# Interface mutants of a minibinder against an Actinomycetota chorismate mutase domain-containing protein

Target sequence: MAGTTMNDDPLIRQLRQQISDTDRAIVDSLNARLRLVARLKSYKESRGIGFVDPEREEWMLQYLQRANRGPLSTEGLKELFEEILDLTKREVARGENVS

Starting binder sequence: STLREDLREFLRVTRSELSGNPAAVAVLDEALRELEESGTEDAEELDAFVSSVRNRLAAKVSDDEFAAVMFAEERVLGDFLPWN

Here is the predicted structure of the unmutated complex.
Amino acid sequence: MAGTTMNDDPLIRQLRQQISDTDRAIVDSLNARLRLVARLKSYKESRGIGFVDPEREEWMLQYLQRANRGPLSTEGLKELFEEILDLTKREVARGENVS
Amino acid sequence: STLREDLREFLRVTRSELSGNPAAVAVLDEALRELEESGTEDAEELDAFVSSVRNRLAAKVSDDEFAAVMFAEERVLGDFLPWN
């Protein structure tokens, strides 16, 4: 115990490390999703494929809610997924304008 | 293939995957009959029909079966789904 300070708590350090690693994995997953969606959008536009299903986003959310094992709440997942979709639309549009 | 043809195939594949669930099979048999009787090729009508089938299935399926429907939809109807 001598020589150990609160800054050296191994559990705190481990948890901070794991949270940081998790944050990076989240960002990596969002970027991977953006790249895939951008490729899919570009491909469908190049082929002139129209699409149907104005309620697809709600159906996808329902699938995700059924797959969710927590602790993320139903409300939290809905808020997050809707933001991911809105951000995706903006980021894909931004990429088209800069290239 | 047309959206109508792909929708028929989606219903058929889904029926096969959910064959152990009589309530879901009943929904899909009714949907197949409705699609045959309609004859429509109109995209808005077919989209409303897809939404109707999804809603009827959602109440009758387990979480694993819901995932199977979602994946069958992506596999068979993917060309017609939004890019997002």

All structures and effects on binding were computed, not measured.

## Helix 4 and its flanking loops

The first mutant, F66H, replaced a phenylalanine in binder helix 4 that lay against target Trp59, Gln62, Tyr63 and Arg66. It was inferior by the score to the starting design, which served as the reference. No reliable bound pose was obtained, but the smaller, more polar histidine probably suited this partly aromatic surface less well.

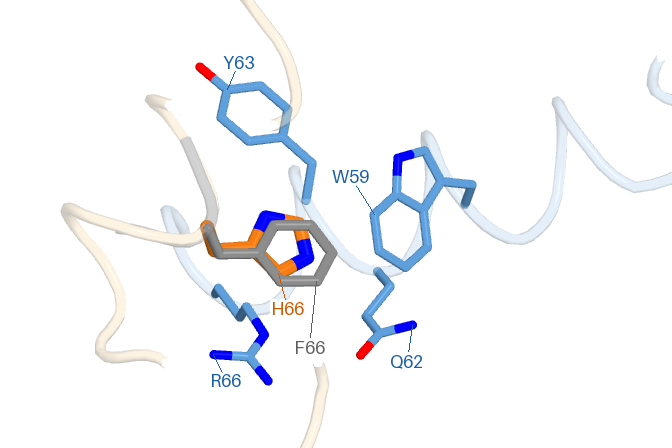
F66H superposed on the reference pose, with the old side chain gray, the new one orange and target Trp59, Gln62, Tyr63 and Arg66 blue. Throughout, dashed lines are the polar contacts of just the one model drawn; only those that persist from model to model count as bonds in the text.

V61W altered the loop before helix 4, where the backbone of binder Val61 hydrogen-bonded to target Arg66. The result was a predicted loss. The complex could not be modelled with confidence; the loop may have lacked room for an indole.

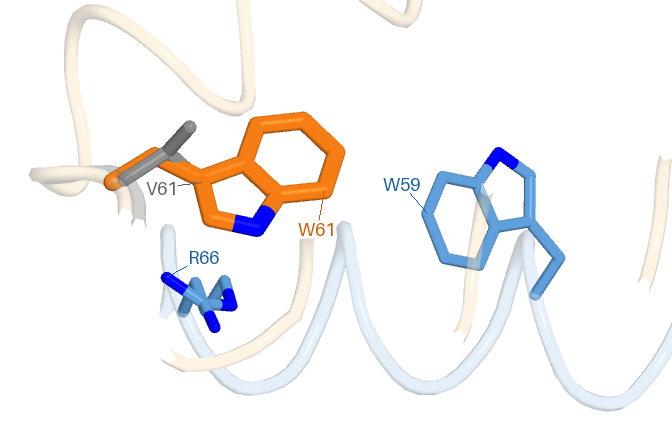
V61W on the reference pose, beside target Trp59 and Arg66.

In E74W+L81N, the original glutamate formed a salt bridge with target Arg56, while the leucine rested on that arginine and made a backbone hydrogen bond to target Lys44. This mutant scored as inferior, and its placement was uncertain. Disturbing two partners of one arginine was a plausible cause, although neither mutation was tested alone.

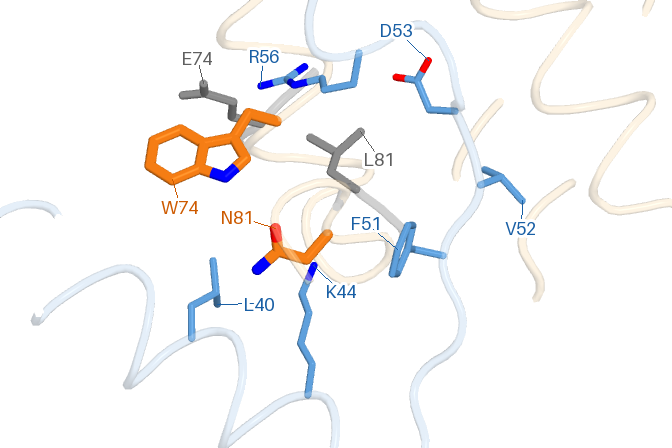
E74W+L81N on the reference pose, near target Lys44, Asp53 and Arg56.

V61N placed a polar side chain at the loop position whose backbone bonded to target Arg66. A predicted loss followed, with no dependable pose. Since tryptophan also fared poorly, a compact hydrophobic residue may have helped shape this loop.

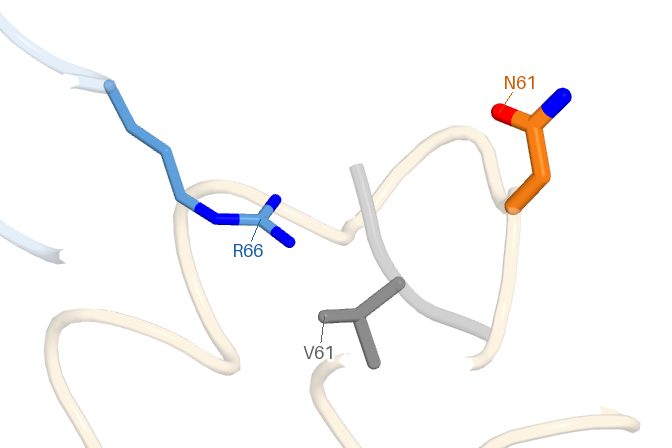
V61N on the reference pose, beside target Arg66.

D79E+W83Y changed binder Asp79, which only grazed target Lys44 and Ile49, and Trp83, which nestled against target Val37, Leu40, Lys41 and Lys89. The pair was inferior by the score and left the binding geometry unresolved. Shrinking the well-engaged indole seemed the likelier cause, but the two effects were not separated.

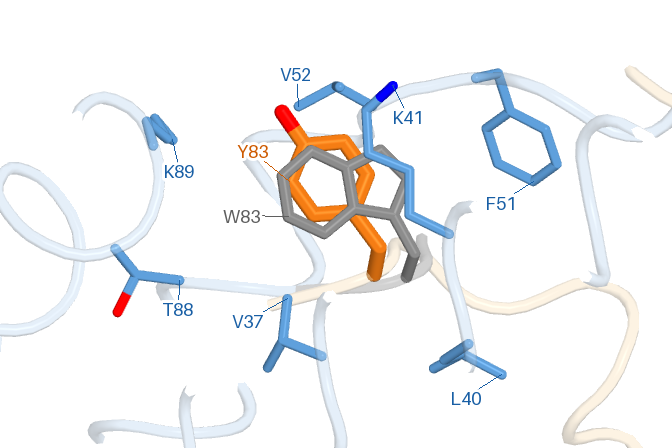
W83Y among target Val37, Leu40, Lys41 and Lys89.

N84K replaced the binder's terminal asparagine, whose backbone hydrogen-bonded to target Arg33. It produced a predicted loss. No trustworthy pose emerged, though the added positive charge may have been repelled by target Arg33 and Lys89.

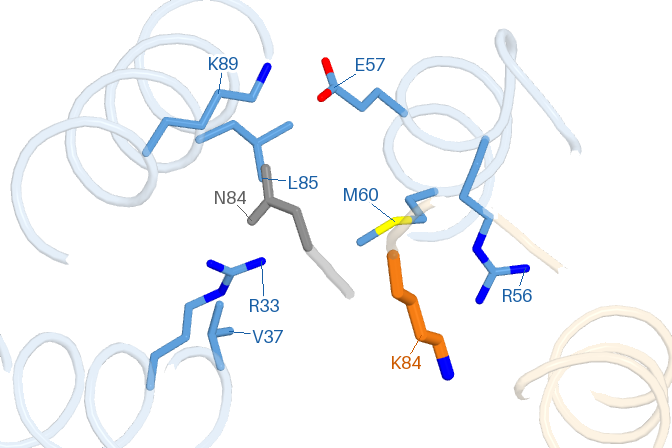
N84K on the reference pose, near target Arg33, Leu85 and Lys89.

L81H changed only the binder leucine that contacted target Arg56 and, through its backbone, Lys44. By the score it was inferior, so the starting design remained the reference. The mutant could not be placed reliably. Both replacements tried here were polar, consistent with a preference for an aliphatic group along the arginine's hydrocarbon stem.

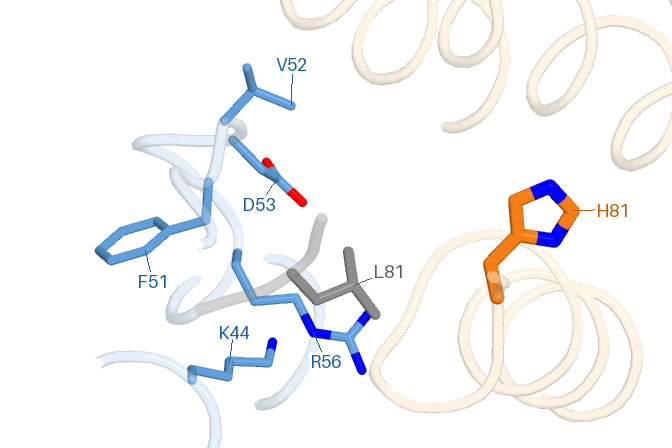
L81H on the reference pose, near target Lys44, Phe51 and Arg56.

## The helix 3 face

D47A removed a binder carboxylate that sat close to the like charge of target Asp53. The predicted gain was large, and this mutant became the reference. Ala47 contacted target Phe51; elsewhere, binder Val69 met target Trp59, and binder Asn84 touched target Leu85 and hydrogen-bonded to its backbone. Relief of charge repulsion probably let the wider interface settle.

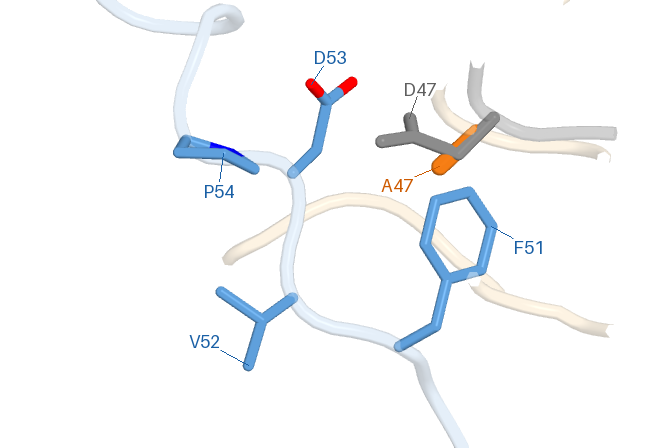
D47A beside target Phe51, Val52, Asp53 and Pro54.

R54Y replaced a binder arginine that formed a salt bridge with target Asp53 and leaned on Trp59, albeit near the positive charge of target Arg56. The mutant was far inferior to the new reference by the score. Its pose was uncertain, but the inability of tyrosine to form the ion pair offered a likely explanation.

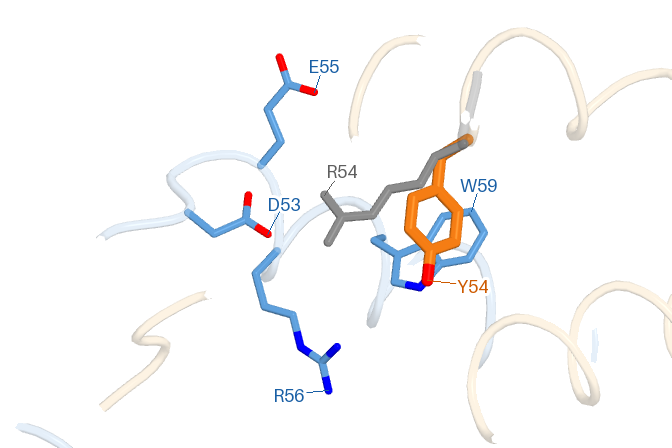
R54Y on the reference pose, with target Asp53, Glu55, Arg56 and Trp59.

A58Y enlarged binder Ala58, whose backbone hydrogen-bonded to target Arg66. A large predicted loss resulted, without a convincing model of the complex. The ring may have crowded a site where the binder backbone approached the target closely.

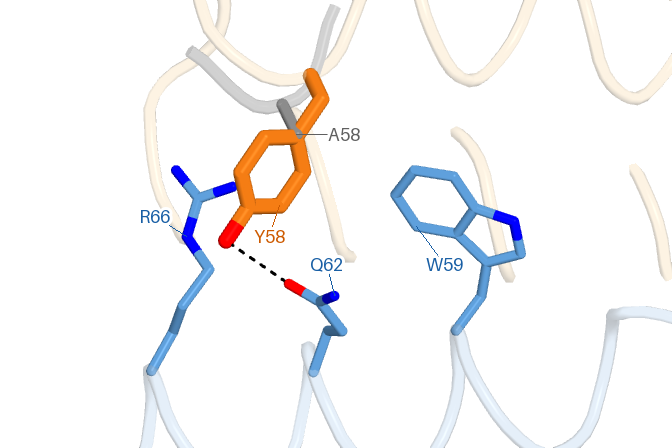
A58Y near target Trp59, Gln62 and Arg66.

## Contacts along target Phe51 to Arg66

M70Y exchanged the helix 4 methionine that touched target Met60 and Tyr63 in the reference. It proved superior by the score and was carried forward with D47A. Tyr70 kept both contacts, also reached target Arg56 and Trp59, and hydrogen-bonded to the arginine. The broad ring probably covered this face of the target helix more fully.

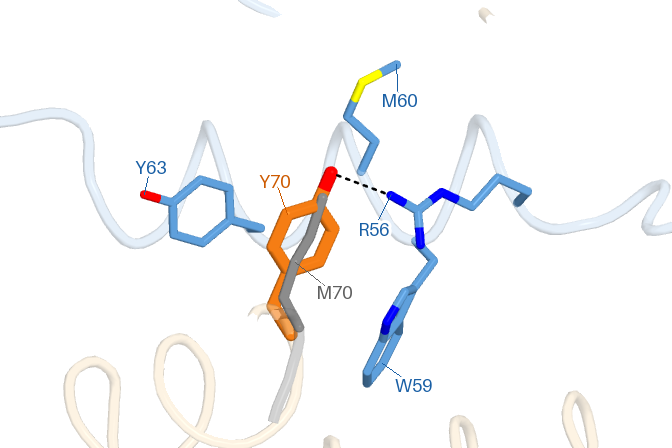
M70Y against target Arg56, Trp59, Met60 and Tyr63.

A47V+Y70F changed binder Ala47, which contacted target Phe51, together with Tyr70, which spanned target Arg56, Trp59, Met60 and Tyr63. The combination gave a predicted gain and became the reference. Val47 lay against target Asp53, and binder Ala43 now met target Phe51. Phe70 retained all four neighbours without the hydrogen bond, suggesting that the ring mattered more than the hydroxyl. The gain could not be assigned to either mutation alone.

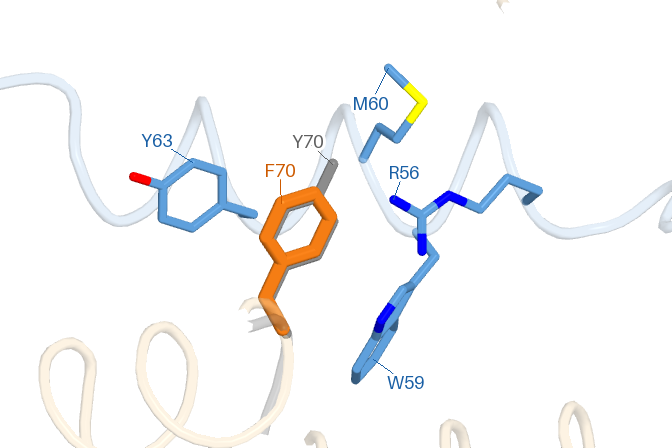
Y70F against target Arg56, Trp59, Met60 and Tyr63.

D63Q neutralized a helix 4 aspartate that rested against target Arg66 and formed a salt bridge with it. The mutant scored as inferior. Gln63 still touched the arginine and hydrogen-bonded to its backbone, which apparently did not compensate for the missing charge pair.

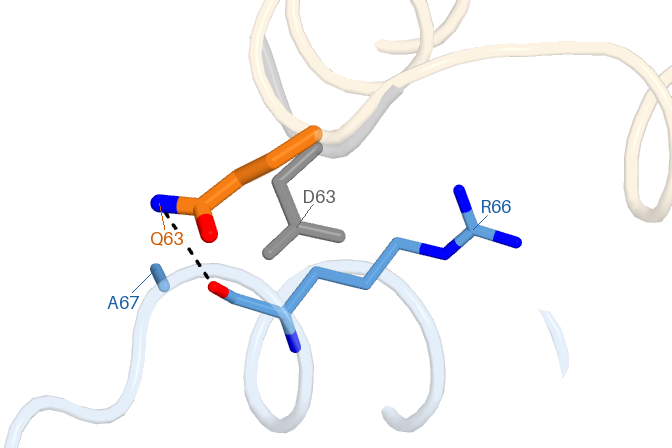
D63Q beside target Arg66 and Ala67.

R54M substituted a flexible, uncharged side chain for the binder arginine that paired with target Asp53 and lay by Trp59 and Arg56. The outcome was a predicted loss. Met54 kept only the Trp59 contact. Binder Leu3 and Ala43 left target Phe51, Val47 shifted from target Asp53 to Val52, and binder Phe70 and Phe80 gained backbone hydrogen bonds to target Arg56 and Val52, respectively. The salt bridge thus seemed to outweigh any repulsion between the two arginines.

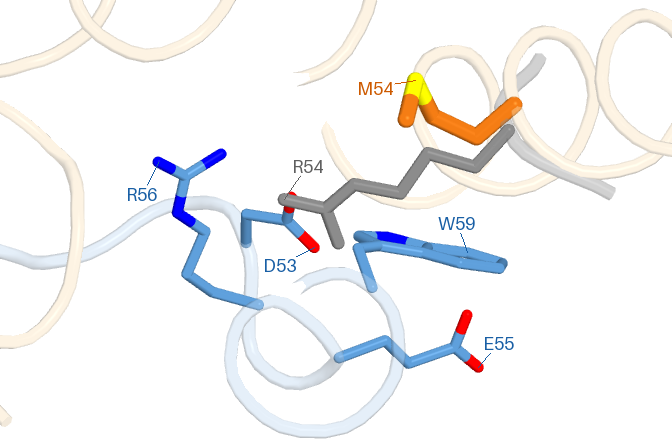
R54M near target Asp53, Glu55, Arg56 and Trp59.

R54Q+P82L replaced the same salt-bridging arginine and a proline in the binder's tail that sat against target Asp53 and Arg56. By the score, the mutant was far inferior. Gln54 touched only target Trp59, while Leu82 contacted target Lys44, Gly50 and Val52. Binder Leu81 reached target Asp53, but Val69 left target Trp59, and Asn84 lost hydrogen bonds to target Arg33 and Leu85. A rearranged tail may have compounded the loss of the salt bridge, although neither mutation was isolated.

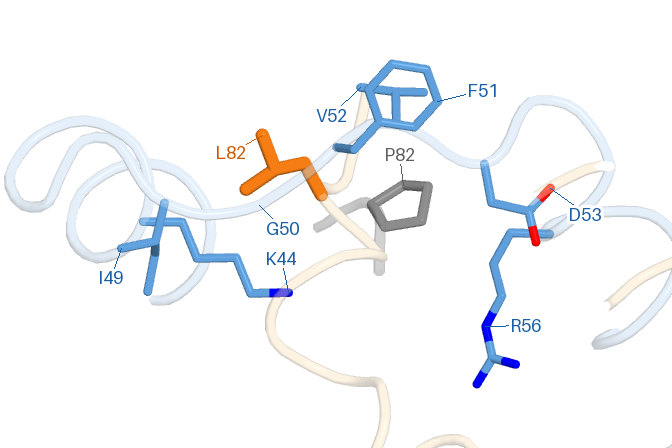
P82L near target Lys44, Gly50, Val52, Asp53 and Arg56.

F66W enlarged the binder ring lying against target Trp59, Gln62, Tyr63 and Arg66. It caused a large predicted loss and was not retained. Trp66 kept three of these neighbours but lost Tyr63. Binder Ser62 and Glu73 gained contacts with target Arg66 and Trp59, respectively, whereas binder Ala43 left target Phe51 and Asp79 lost its backbone bond to target Gly50. Together with F66H, this suggested a site closely matched to phenylalanine.

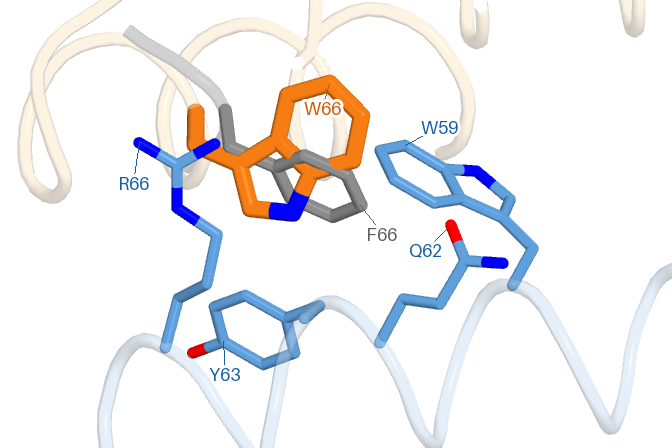
F66W with target Trp59, Gln62, Tyr63 and Arg66.

## The whole interface

The best design carried D47V+M70F relative to the starting binder and was far superior to it by the score.

Final binder sequence: STLREDLREFLRVTRSELSGNPAAVAVLDEALRELEESGTEDAEELVAFVSSVRNRLAAKVSDDEFAAVFFAEERVLGDFLPWN

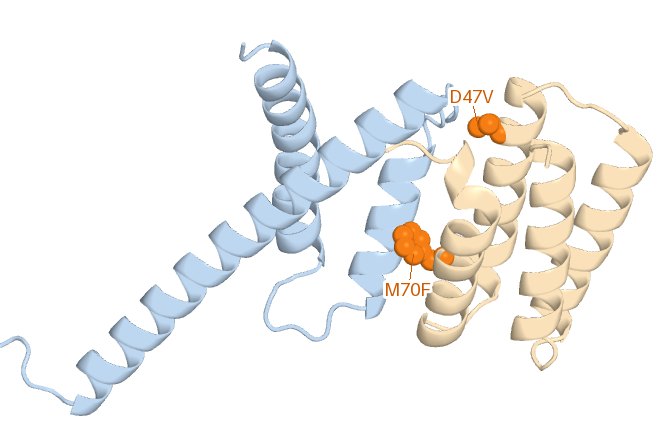
The final complex, with the target pale blue, the binder pale orange and the side chains changed by D47V+M70F as orange spheres.

The predictions favored aromatic packing on the target helix bearing Trp59 and Tyr63, supplied by phenylalanines at binder positions 66 and 70. Around this core they favored complementary charges: binder Arg54 opposite target Asp53, binder Asp63 opposite target Arg66 and, less certainly, binder Glu74 opposite target Arg56. Binder position 47 was best served by a small nonpolar residue, with no acid facing target Asp53.

The models also favored keeping the binder's compact Ala58 and Val61 and its tail of Leu81, Pro82, Trp83 and Asn84, although the evidence for Pro82 and Trp83 came only from double mutants. They disfavored bulky rings at binder positions 58 and 61, polar replacements at 61 and 81, histidine or tryptophan at 66, lysine at 84, and removal of the charge at 54 or 63.